# Mutations in an antibody Fv directed at archaeal ribosomal protein eS17

The target was the archaeal small ribosomal subunit protein eS17: MGNIYTKDIKRIVKEIYDRYKDEIKDDYNTNKQIVIRYVDVKSKKVRNRIAGYLTRYYKIMKEKETSPAEEKEEISEEI

The starting binder was an antibody Fv: VH: QVQLQQSGPRLVRPSQTLSLTCAISGDSVTNIRLKWSWIRQSPSRGLEWLGRTNFDDTPSNDYAVSVKSRITVNPDTSRNQFTLQLNSVTPEDTALYYCARSDTRVIPKHFEYWGQGTLVTVSS VL: QSALTQPASVSGSPGQSITISCTGTSSDIGGYDFVTWYQQHPDKAPKVLLYYVSERPSGVSSRFSGSKSGNTASLTISGLQAEDQADYHCSSFTSGGTFVFGGGTKLTVL

In silico complex, binder last:
């Protein structure tokens, strides 16, 4: 297996979100196509991992927009 | 500090194989966030990306269509370097050859670090 | 020849603004925002001037700006200075997973 670290995936997901937020959906398969199009990574396994994290990150950020909390929470890289 | 140091012959005869080496210091050829490329420059064609080696989850290579049948880019993990081999050269392959590094941040990346360049002449 | 089309040369006087074009296709410049501009002085390797169409690395003057429209990217240099005399190259990522460059533009400062 490769040596991709969770912090690298977290960084990639944040960059995708910040630049392509309007294309991201609450749909893993849609987000997988976004990763295929924009991310310069050859491994399918790594791309699928990024897509999964992107979908989860999107859900977290979406919930913050619809339920603005009193205090801003930092987004953490959780499974 | 990242540095790329090139080596290899400056004169190659037609039909032979051009071989160049790029030694890396300050980083690792196996770094999964990085891509290691060869780029050449000639007065008639300007800059021309030739190919790269990748070390994400599955090591792989990408090559420009124009040279795909003749090119090999290989990492050498024990020496922390990567090589270019270009087979069956002609005078059209005369150029200044660079090795270069790019980052795999979300977007396919520009080439931040370049070797010093090696002028290779293909001539009888 | 080159996959991206640039003018072979441009010139301007100190203090003027100039623009260098870089034209590709929907498979590179038109399909992505992965346009990079490089400045190259004689006997030196290219140096990144702009990336992501218009973003400047730390240490690059705000006199350099970039844009794109359709299949054409543009580099604009305002307040032209003698040190800007160099070759300028554009590049893009492609839908084929490769990189392409323009033929280069020689800028002469008169």
């Amino acid at each position: 297996m490769g040596n991709i670290y969770t912090k690298d995936i977290k960084r990639i997901v944040k960059e995708i979100y910040d630049r392509y937020k309007d294309e991201i959906k609450d749909d893993y398969n849609t987000n997988k196509q976004i990763v295929i199009r924009y991310v310069d990574v050859k491994s399918k396994k790594v791309r699928n991992r990024i897509a999964g994290y992107l979908t989860r990150y999107y859900k977290i950020m979406k919930e913050k927009e619809t339920s603005p909390a009193e205090e801003k929470e930092e987004i953490s890289e959780e499974i | 500090q990242v540095q790329l140091q090139q080596s290899g012959p400056r004169l190659v005869r037609p039909s032979q194989t051009l071989s160049l080496t790029c030694a890396i210091s300050g980083d690792s050829v196996t770094n999964i966030r990085l891509k290691w490329s060869w780029i050449r420059q000639s007065p008639s064609r300007g800059l021309e990306w030739l190919g790269r080696t990748n070390f994400d989850d599955t090591p792989s290579n990408d090559y420009a269509v124009s040279v795909k049948s003749r090119i090999t880019v290989n990492p050498d993990t024990s020496r922390n370097q990567f090589t270019l081999q270009l087979n069956s050269v002609t005078p059209e392959d005369t150029a200044l050859y660079y090795c270069a590094r790019s980052d795999t941040r979300v977007i396919p990346k520009h080439f931040e670090y370049w070797g010093q360049g090696t002028l290779v002449t293909v001539s009888s | 020849q080159s996959a991206l089309t640039q003018p072979a040369s441009v010139s301007g006087s100190p203090g003027q603004s100039i623009t260098i074009s870089c034209t590709g296709t929907s498979s590179d410049i038109g399909g992505y925002d992965f346009v990079t501009w490089y400045q190259q002085h004689p006997d030196k390797a290219p140096k990144v001037l702009l990336y992501y169409v218009s973003e400047r690395p730390s240490g690059v003057s705000s006199r350099f700006s970039g844009s794109k429209s359709g299949n054409t990217a543009s580099l604009t240099i305002s307040g032209l200075q003698a040190e800007d005399q160099a070759d300028y190259h554009c590049s893009s990522f492609t839908s084929g997973g490769t990189f392409v460059f323009g033929g280069g533009t020689k800028l002469t400062v008169l």

Binder residues are labelled HC (heavy chain) or LC (light chain) and numbered sequentially along each chain; unlabelled residues belong to the target. The site comprised a helical surface bearing Asp8, Ile12, Glu15 and Arg19, and a stretch from Arg37 to Val46 whose loop presented Asp40 and Lys42. All structures and effects on binding described here were computed, and none was measured in the laboratory.

## HC arginine 33 to lysine and HC aspartate 56 to threonine

In the starting design, HC Arg33 formed a salt bridge with Asp8, while HC Asp56 hydrogen-bonded to the backbone of Lys42 and Ser43. The double mutant came out behind in the prediction and was dropped. It could not be placed reliably on the target, and neither mutation could be singled out as the cause.

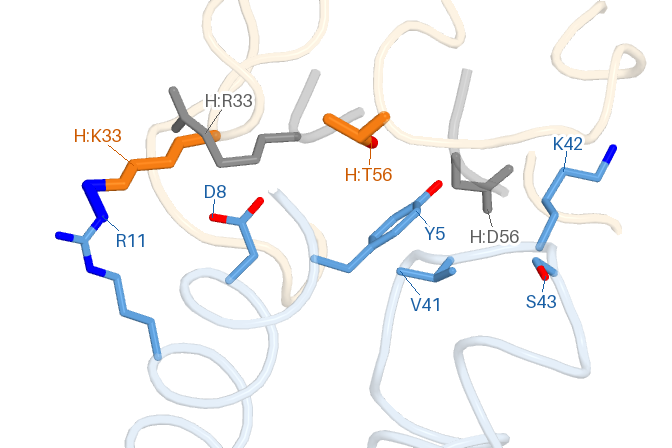
HC arginine 33 to lysine and HC aspartate 56 to threonine (old side chains gray, new orange), with target Asp8, Lys42 and Ser43 in blue. Dashes in these pictures mark polar contacts in a single prediction; the discussion ignores those that don't recur across predictions.

## HC valine 106 to isoleucine and LC phenylalanine 93 to tyrosine

HC Val106 lay against Ile12 and Glu15, and LC Phe93 grazed Asp40. Mutating both left predicted binding about level, so the start remained the running best. The tyrosine gained a hydrogen bond to Asp40, while the isoleucine kept its packing but lost a backbone hydrogen bond to Glu15. These changes may have offset each other.

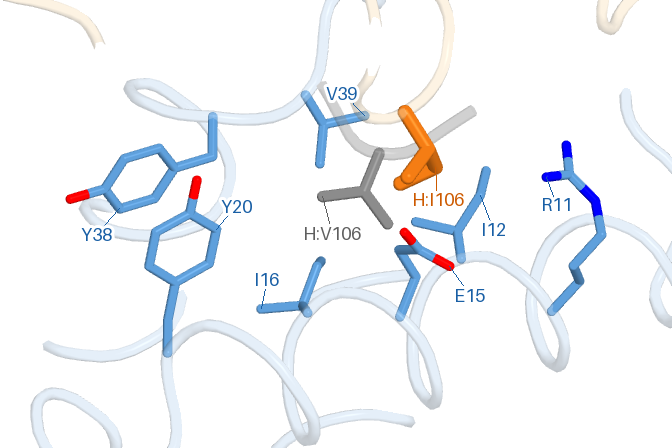
HC valine 106 to isoleucine beside target Ile12 and Glu15.

## LC tyrosine 32 to leucine

LC Tyr32 made only glancing contact with Arg37. With leucine, the modelled interaction was essentially unchanged, and the mutation was not kept. Leucine was equally peripheral, suggesting that the aromatic ring had contributed little.

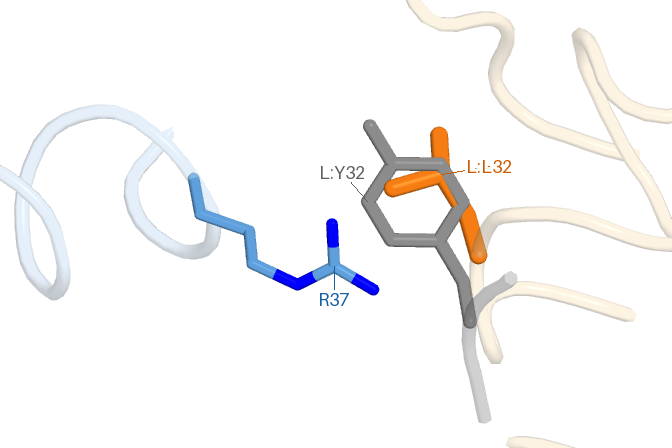
LC tyrosine 32 to leucine near target Arg37.

## HC lysine 109 to proline and LC tyrosine 51 to phenylalanine

Neither HC Lys109, in CDR-H3, nor LC Tyr51, in the framework, touched the target consistently. Together, the mutations were predicted to stabilize the complex, and this mutant became the running best.

The pose shifted: HC Pro109 settled against Asp40, LC Phe51 brushed Arg19, and HC Arg105 gained a salt bridge to Asp8. Proline restricts the backbone and may have held CDR-H3 in a favorable shape, although neither mutation was tested alone.

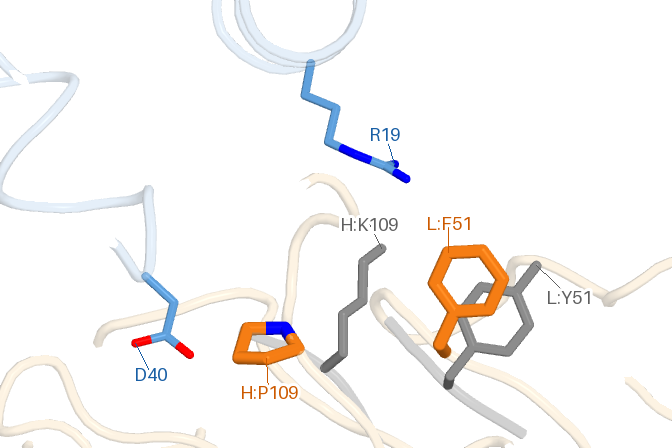
HC lysine 109 to proline and LC tyrosine 51 to phenylalanine, with target Asp40 and Arg19.

## LC phenylalanine 93 to tyrosine

LC Phe93, in CDR-L3, now rested against Asp40. Tyrosine, introduced alone this time, came out level in the prediction and was not retained. Its hydroxyl again allowed a hydrogen bond to Asp40, which perhaps only repaid the cost of taking polar groups out of water.

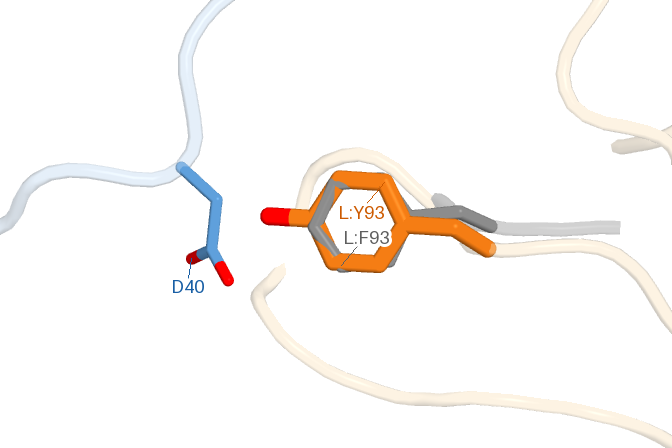
LC phenylalanine 93 to tyrosine beside target Asp40.

## HC threonine 104 to asparagine

HC Thr104, in CDR-H3, contacted Val41. The modelled interaction got weaker with asparagine, so threonine stayed. Asparagine touched both Asp40 and Val41, but its polar amide was probably a poorer neighbor for valine than the methyl group of threonine.

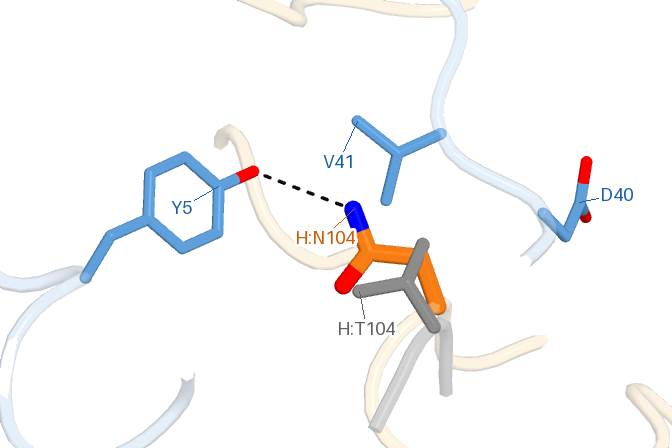
HC threonine 104 to asparagine, with target Asp40 and Val41.

## HC arginine 52 to lysine

HC Arg52, in CDR-H2, formed a salt bridge with Asp40. Lysine was predicted to destabilize the complex and was rejected. The bridge survived, but HC Asp62 now lay near the similarly charged Asp40, and LC Gly31 lost its backbone hydrogen bond to Arg37. The reach and shape of arginine therefore seemed to matter beyond its charge.

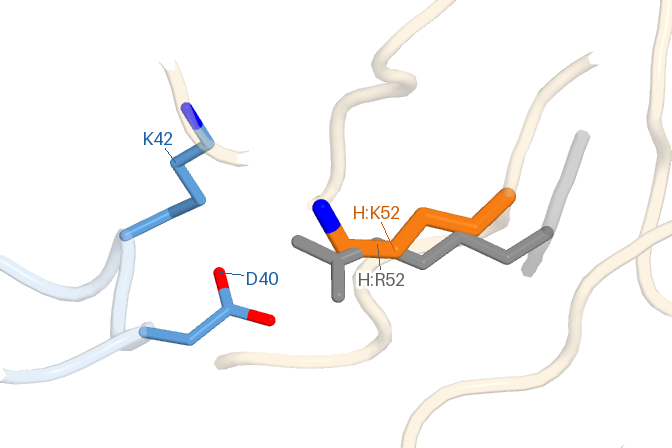
HC arginine 52 to lysine, with target Asp40 and Lys42.

## HC lysine 35 to serine and LC tyrosine 52 to alanine

HC Lys35 lay against Asp40, and LC Tyr52 against Arg19 and Tyr20. This mutant came out far behind in the prediction and was discarded. No dependable pose emerged. Shortening both side chains plausibly removed support from both parts of the site, though their separate costs were unknown.

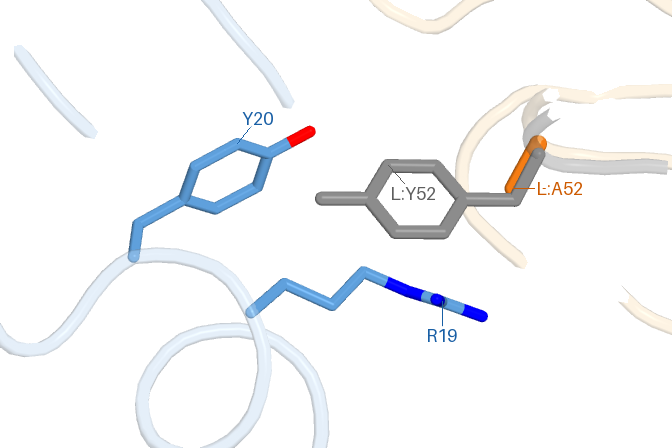
LC tyrosine 52 to alanine, overlaid on the earlier pose, with target Arg19 and Tyr20.

## HC isoleucine 107 to phenylalanine and LC glycine 31 to aspartate

HC Ile107 contacted Glu15 and made a backbone hydrogen bond to Arg19, while the LC Gly31 backbone bonded to Arg37. The modelled interaction became much weaker, leaving the running best unchanged. The mutant's placement was too uncertain to interpret. Crowding by the larger ring and loss of glycine's backbone freedom were both possible causes.

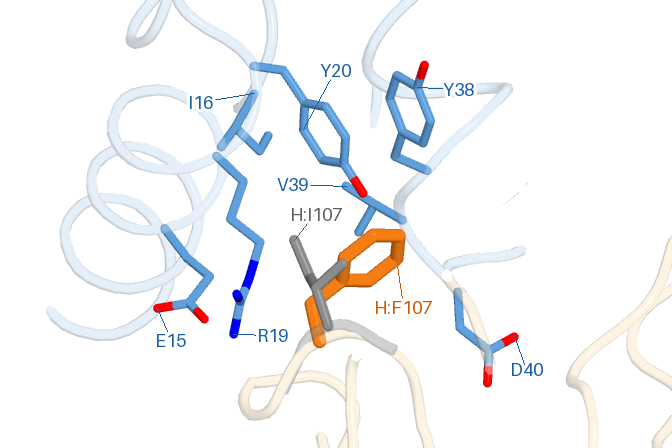
HC isoleucine 107 to phenylalanine, overlaid on the earlier pose, with target Glu15, Ile16 and Arg19.

## LC tyrosine 52 to methionine and LC phenylalanine 93 to aspartate

LC Tyr52 met Arg19 and Tyr20, and LC Phe93 met Asp40. Replacing both rings was predicted to destabilize the complex severely, and neither mutation was kept. There was no reliable pose to inspect. An aspartate near Asp40 might have been repelled, but the loss of tyrosine packing could also have been responsible.

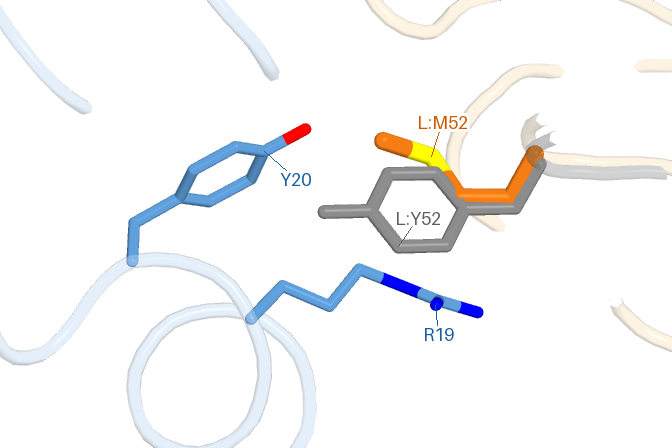
LC tyrosine 52 to methionine, overlaid on the earlier pose, with target Arg19 and Tyr20.

## HC aspartate 57 to tyrosine and LC glycine 96 to tyrosine

HC Asp57 hydrogen-bonded to Ser43, and LC Gly96 only just reached Lys42. In the prediction, the mutant fell behind the running best and was set aside. HC Tyr57 exchanged the hydrogen bond for packing against Ile4 and Val46, while LC Tyr96 found no lasting partner. Either the lost bond or the added bulk may have been costly.

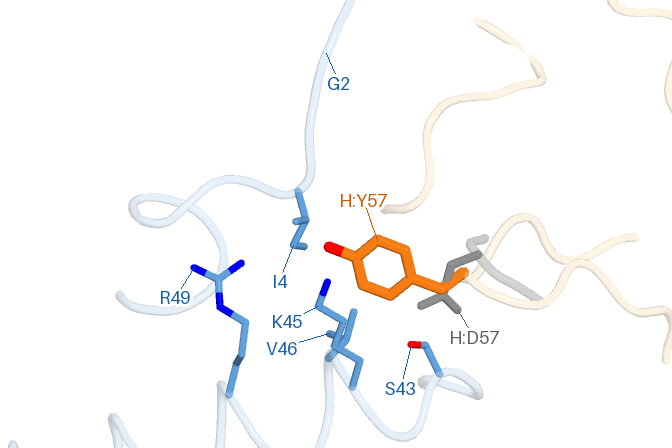
HC aspartate 57 to tyrosine, with target Ile4, Ser43 and Val46.

## LC tyrosine 32 to histidine

In the running best, LC Tyr32 of CDR-L1 leaned on Arg37. Histidine made the modelled interaction stronger and was carried forward. It had no persistent contact with the target, so the contacts did not explain the gain.

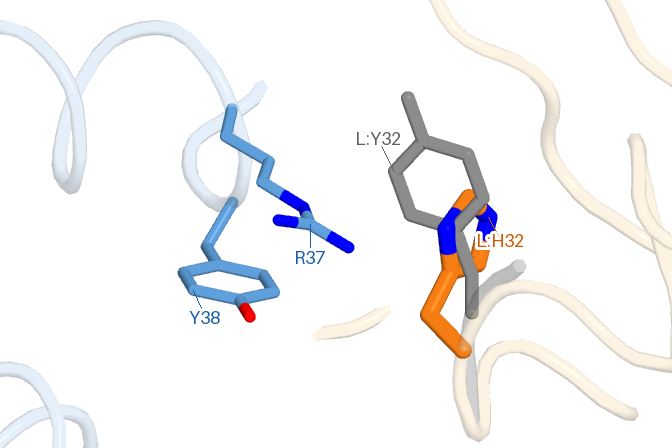
LC tyrosine 32 to histidine near target Arg37 and Tyr38.

## HC aspartate 56 to serine

HC Asp56, in CDR-H2, touched Ser43 and hydrogen-bonded to the backbone of Lys42 and Ser43. Serine put the mutant far behind in the prediction, so aspartate was retained. As with the earlier mutant carrying threonine here, no trustworthy pose was obtained. A short, neutral side chain probably could not replace a carboxylate as an acceptor for the loop's backbone amides.

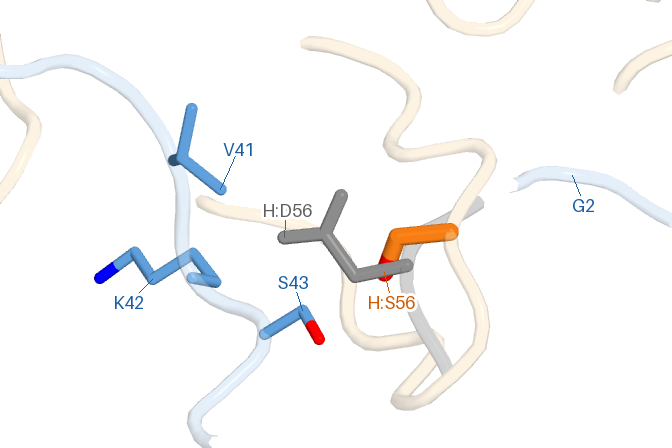
HC aspartate 56 to serine beside target Lys42 and Ser43.

## HC arginine 33 to phenylalanine

HC Arg33, in CDR-H1, lay along Ile4, Tyr5 and Asp8 and formed a salt bridge with the last of these. With phenylalanine, the modelled interaction became much stronger, giving a new running best.

The ring contacted Tyr5, Asp8, Ile9, Ile12 and Val46, and neighboring HC Ile32 exchanged its contacts with Gly2, Asn3 and Ile4 for Tyr5. Covering this largely hydrophobic patch was probably worth more than the lost salt bridge, especially as HC Arg105 still paired with Asp8.

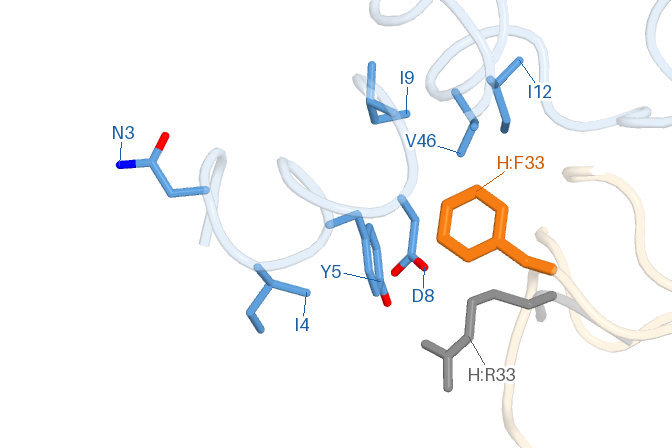
HC arginine 33 to phenylalanine among target Tyr5, Asp8, Ile9, Ile12 and Val46.

## HC threonine 104 to isoleucine and HC arginine 105 to lysine

HC Thr104 touched Asp40 and Val41, while HC Arg105 bridged to Asp8 but sat near the positively charged Arg11. The mutant was predicted to bind about as well as the running best and was not adopted. Isoleucine additionally reached Ile12, and lysine kept the salt bridge without the close approach of like charges. HC Asp56, however, lost its hydrogen bond to Lys42, possibly cancelling any benefit.

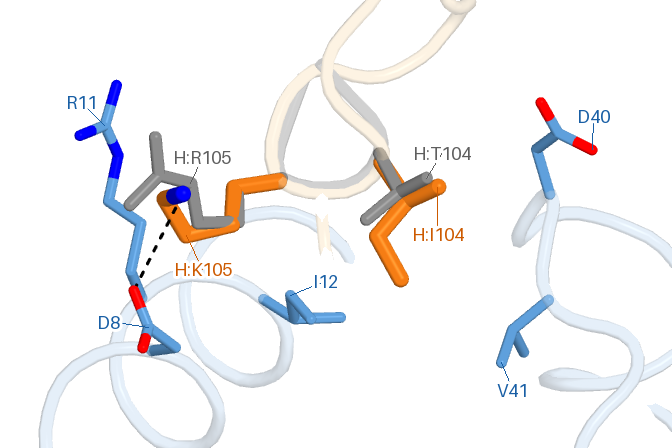
HC threonine 104 to isoleucine and HC arginine 105 to lysine, with target Asp8, Arg11, Ile12, Asp40 and Val41.

## The resulting design and the preferences of the site

The best design overall combined HC lysine 109 to proline, LC tyrosine 51 to phenylalanine, LC tyrosine 32 to histidine and HC arginine 33 to phenylalanine. It came out far ahead of the start in the prediction, with a confidently modelled interface.

Its sequence was: VH: QVQLQQSGPRLVRPSQTLSLTCAISGDSVTNIFLKWSWIRQSPSRGLEWLGRTNFDDTPSNDYAVSVKSRITVNPDTSRNQFTLQLNSVTPEDTALYYCARSDTRVIPPHFEYWGQGTLVTVSS VL: QSALTQPASVSGSPGQSITISCTGTSSDIGGHDFVTWYQQHPDKAPKVLLFYVSERPSGVSSRFSGSKSGNTASLTISGLQAEDQADYHCSSFTSGGTFVFGGGTKLTVL

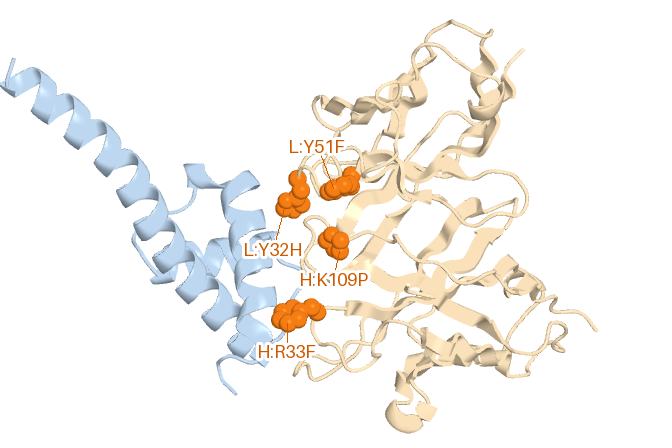
The final complex, with the target pale blue, the binder pale orange and side chains that differ from the start as orange spheres.

Along the helical surface, the predictions favored a hydrophobic ring at HC 33 against Tyr5, Ile9, Ile12 and Val46, and a positive side chain at HC 105 for Asp8. Arg19 was held by the aliphatic HC Ile107, the aromatic LC Tyr52 and a salt bridge from LC Glu55, while LC Phe34 covered Tyr38.

At the target loop, they favored arginine at HC 52 for Asp40 and aspartate at HC 56 for the backbone, with HC Asp62 pairing with Lys42. HC Pro109, an aromatic residue at LC 93 and a beta-branched residue at HC 104 supplied the packing around Asp40. The proline was favored in combination with LC Phe51, and histidine was preferred at LC 32 for no evident reason.

The predictions argued against lysine at HC 52, serine at HC 56 and asparagine at HC 104. Paired mutations suggested, less certainly, avoiding the loss of HC Lys35 or LC Tyr52, an acid at LC 31 or LC 93, and extra bulk at HC 57, HC 107 or LC 96. Overall, they favored covering the target's hydrophobic patch while preserving the charged side chains that engaged its loop.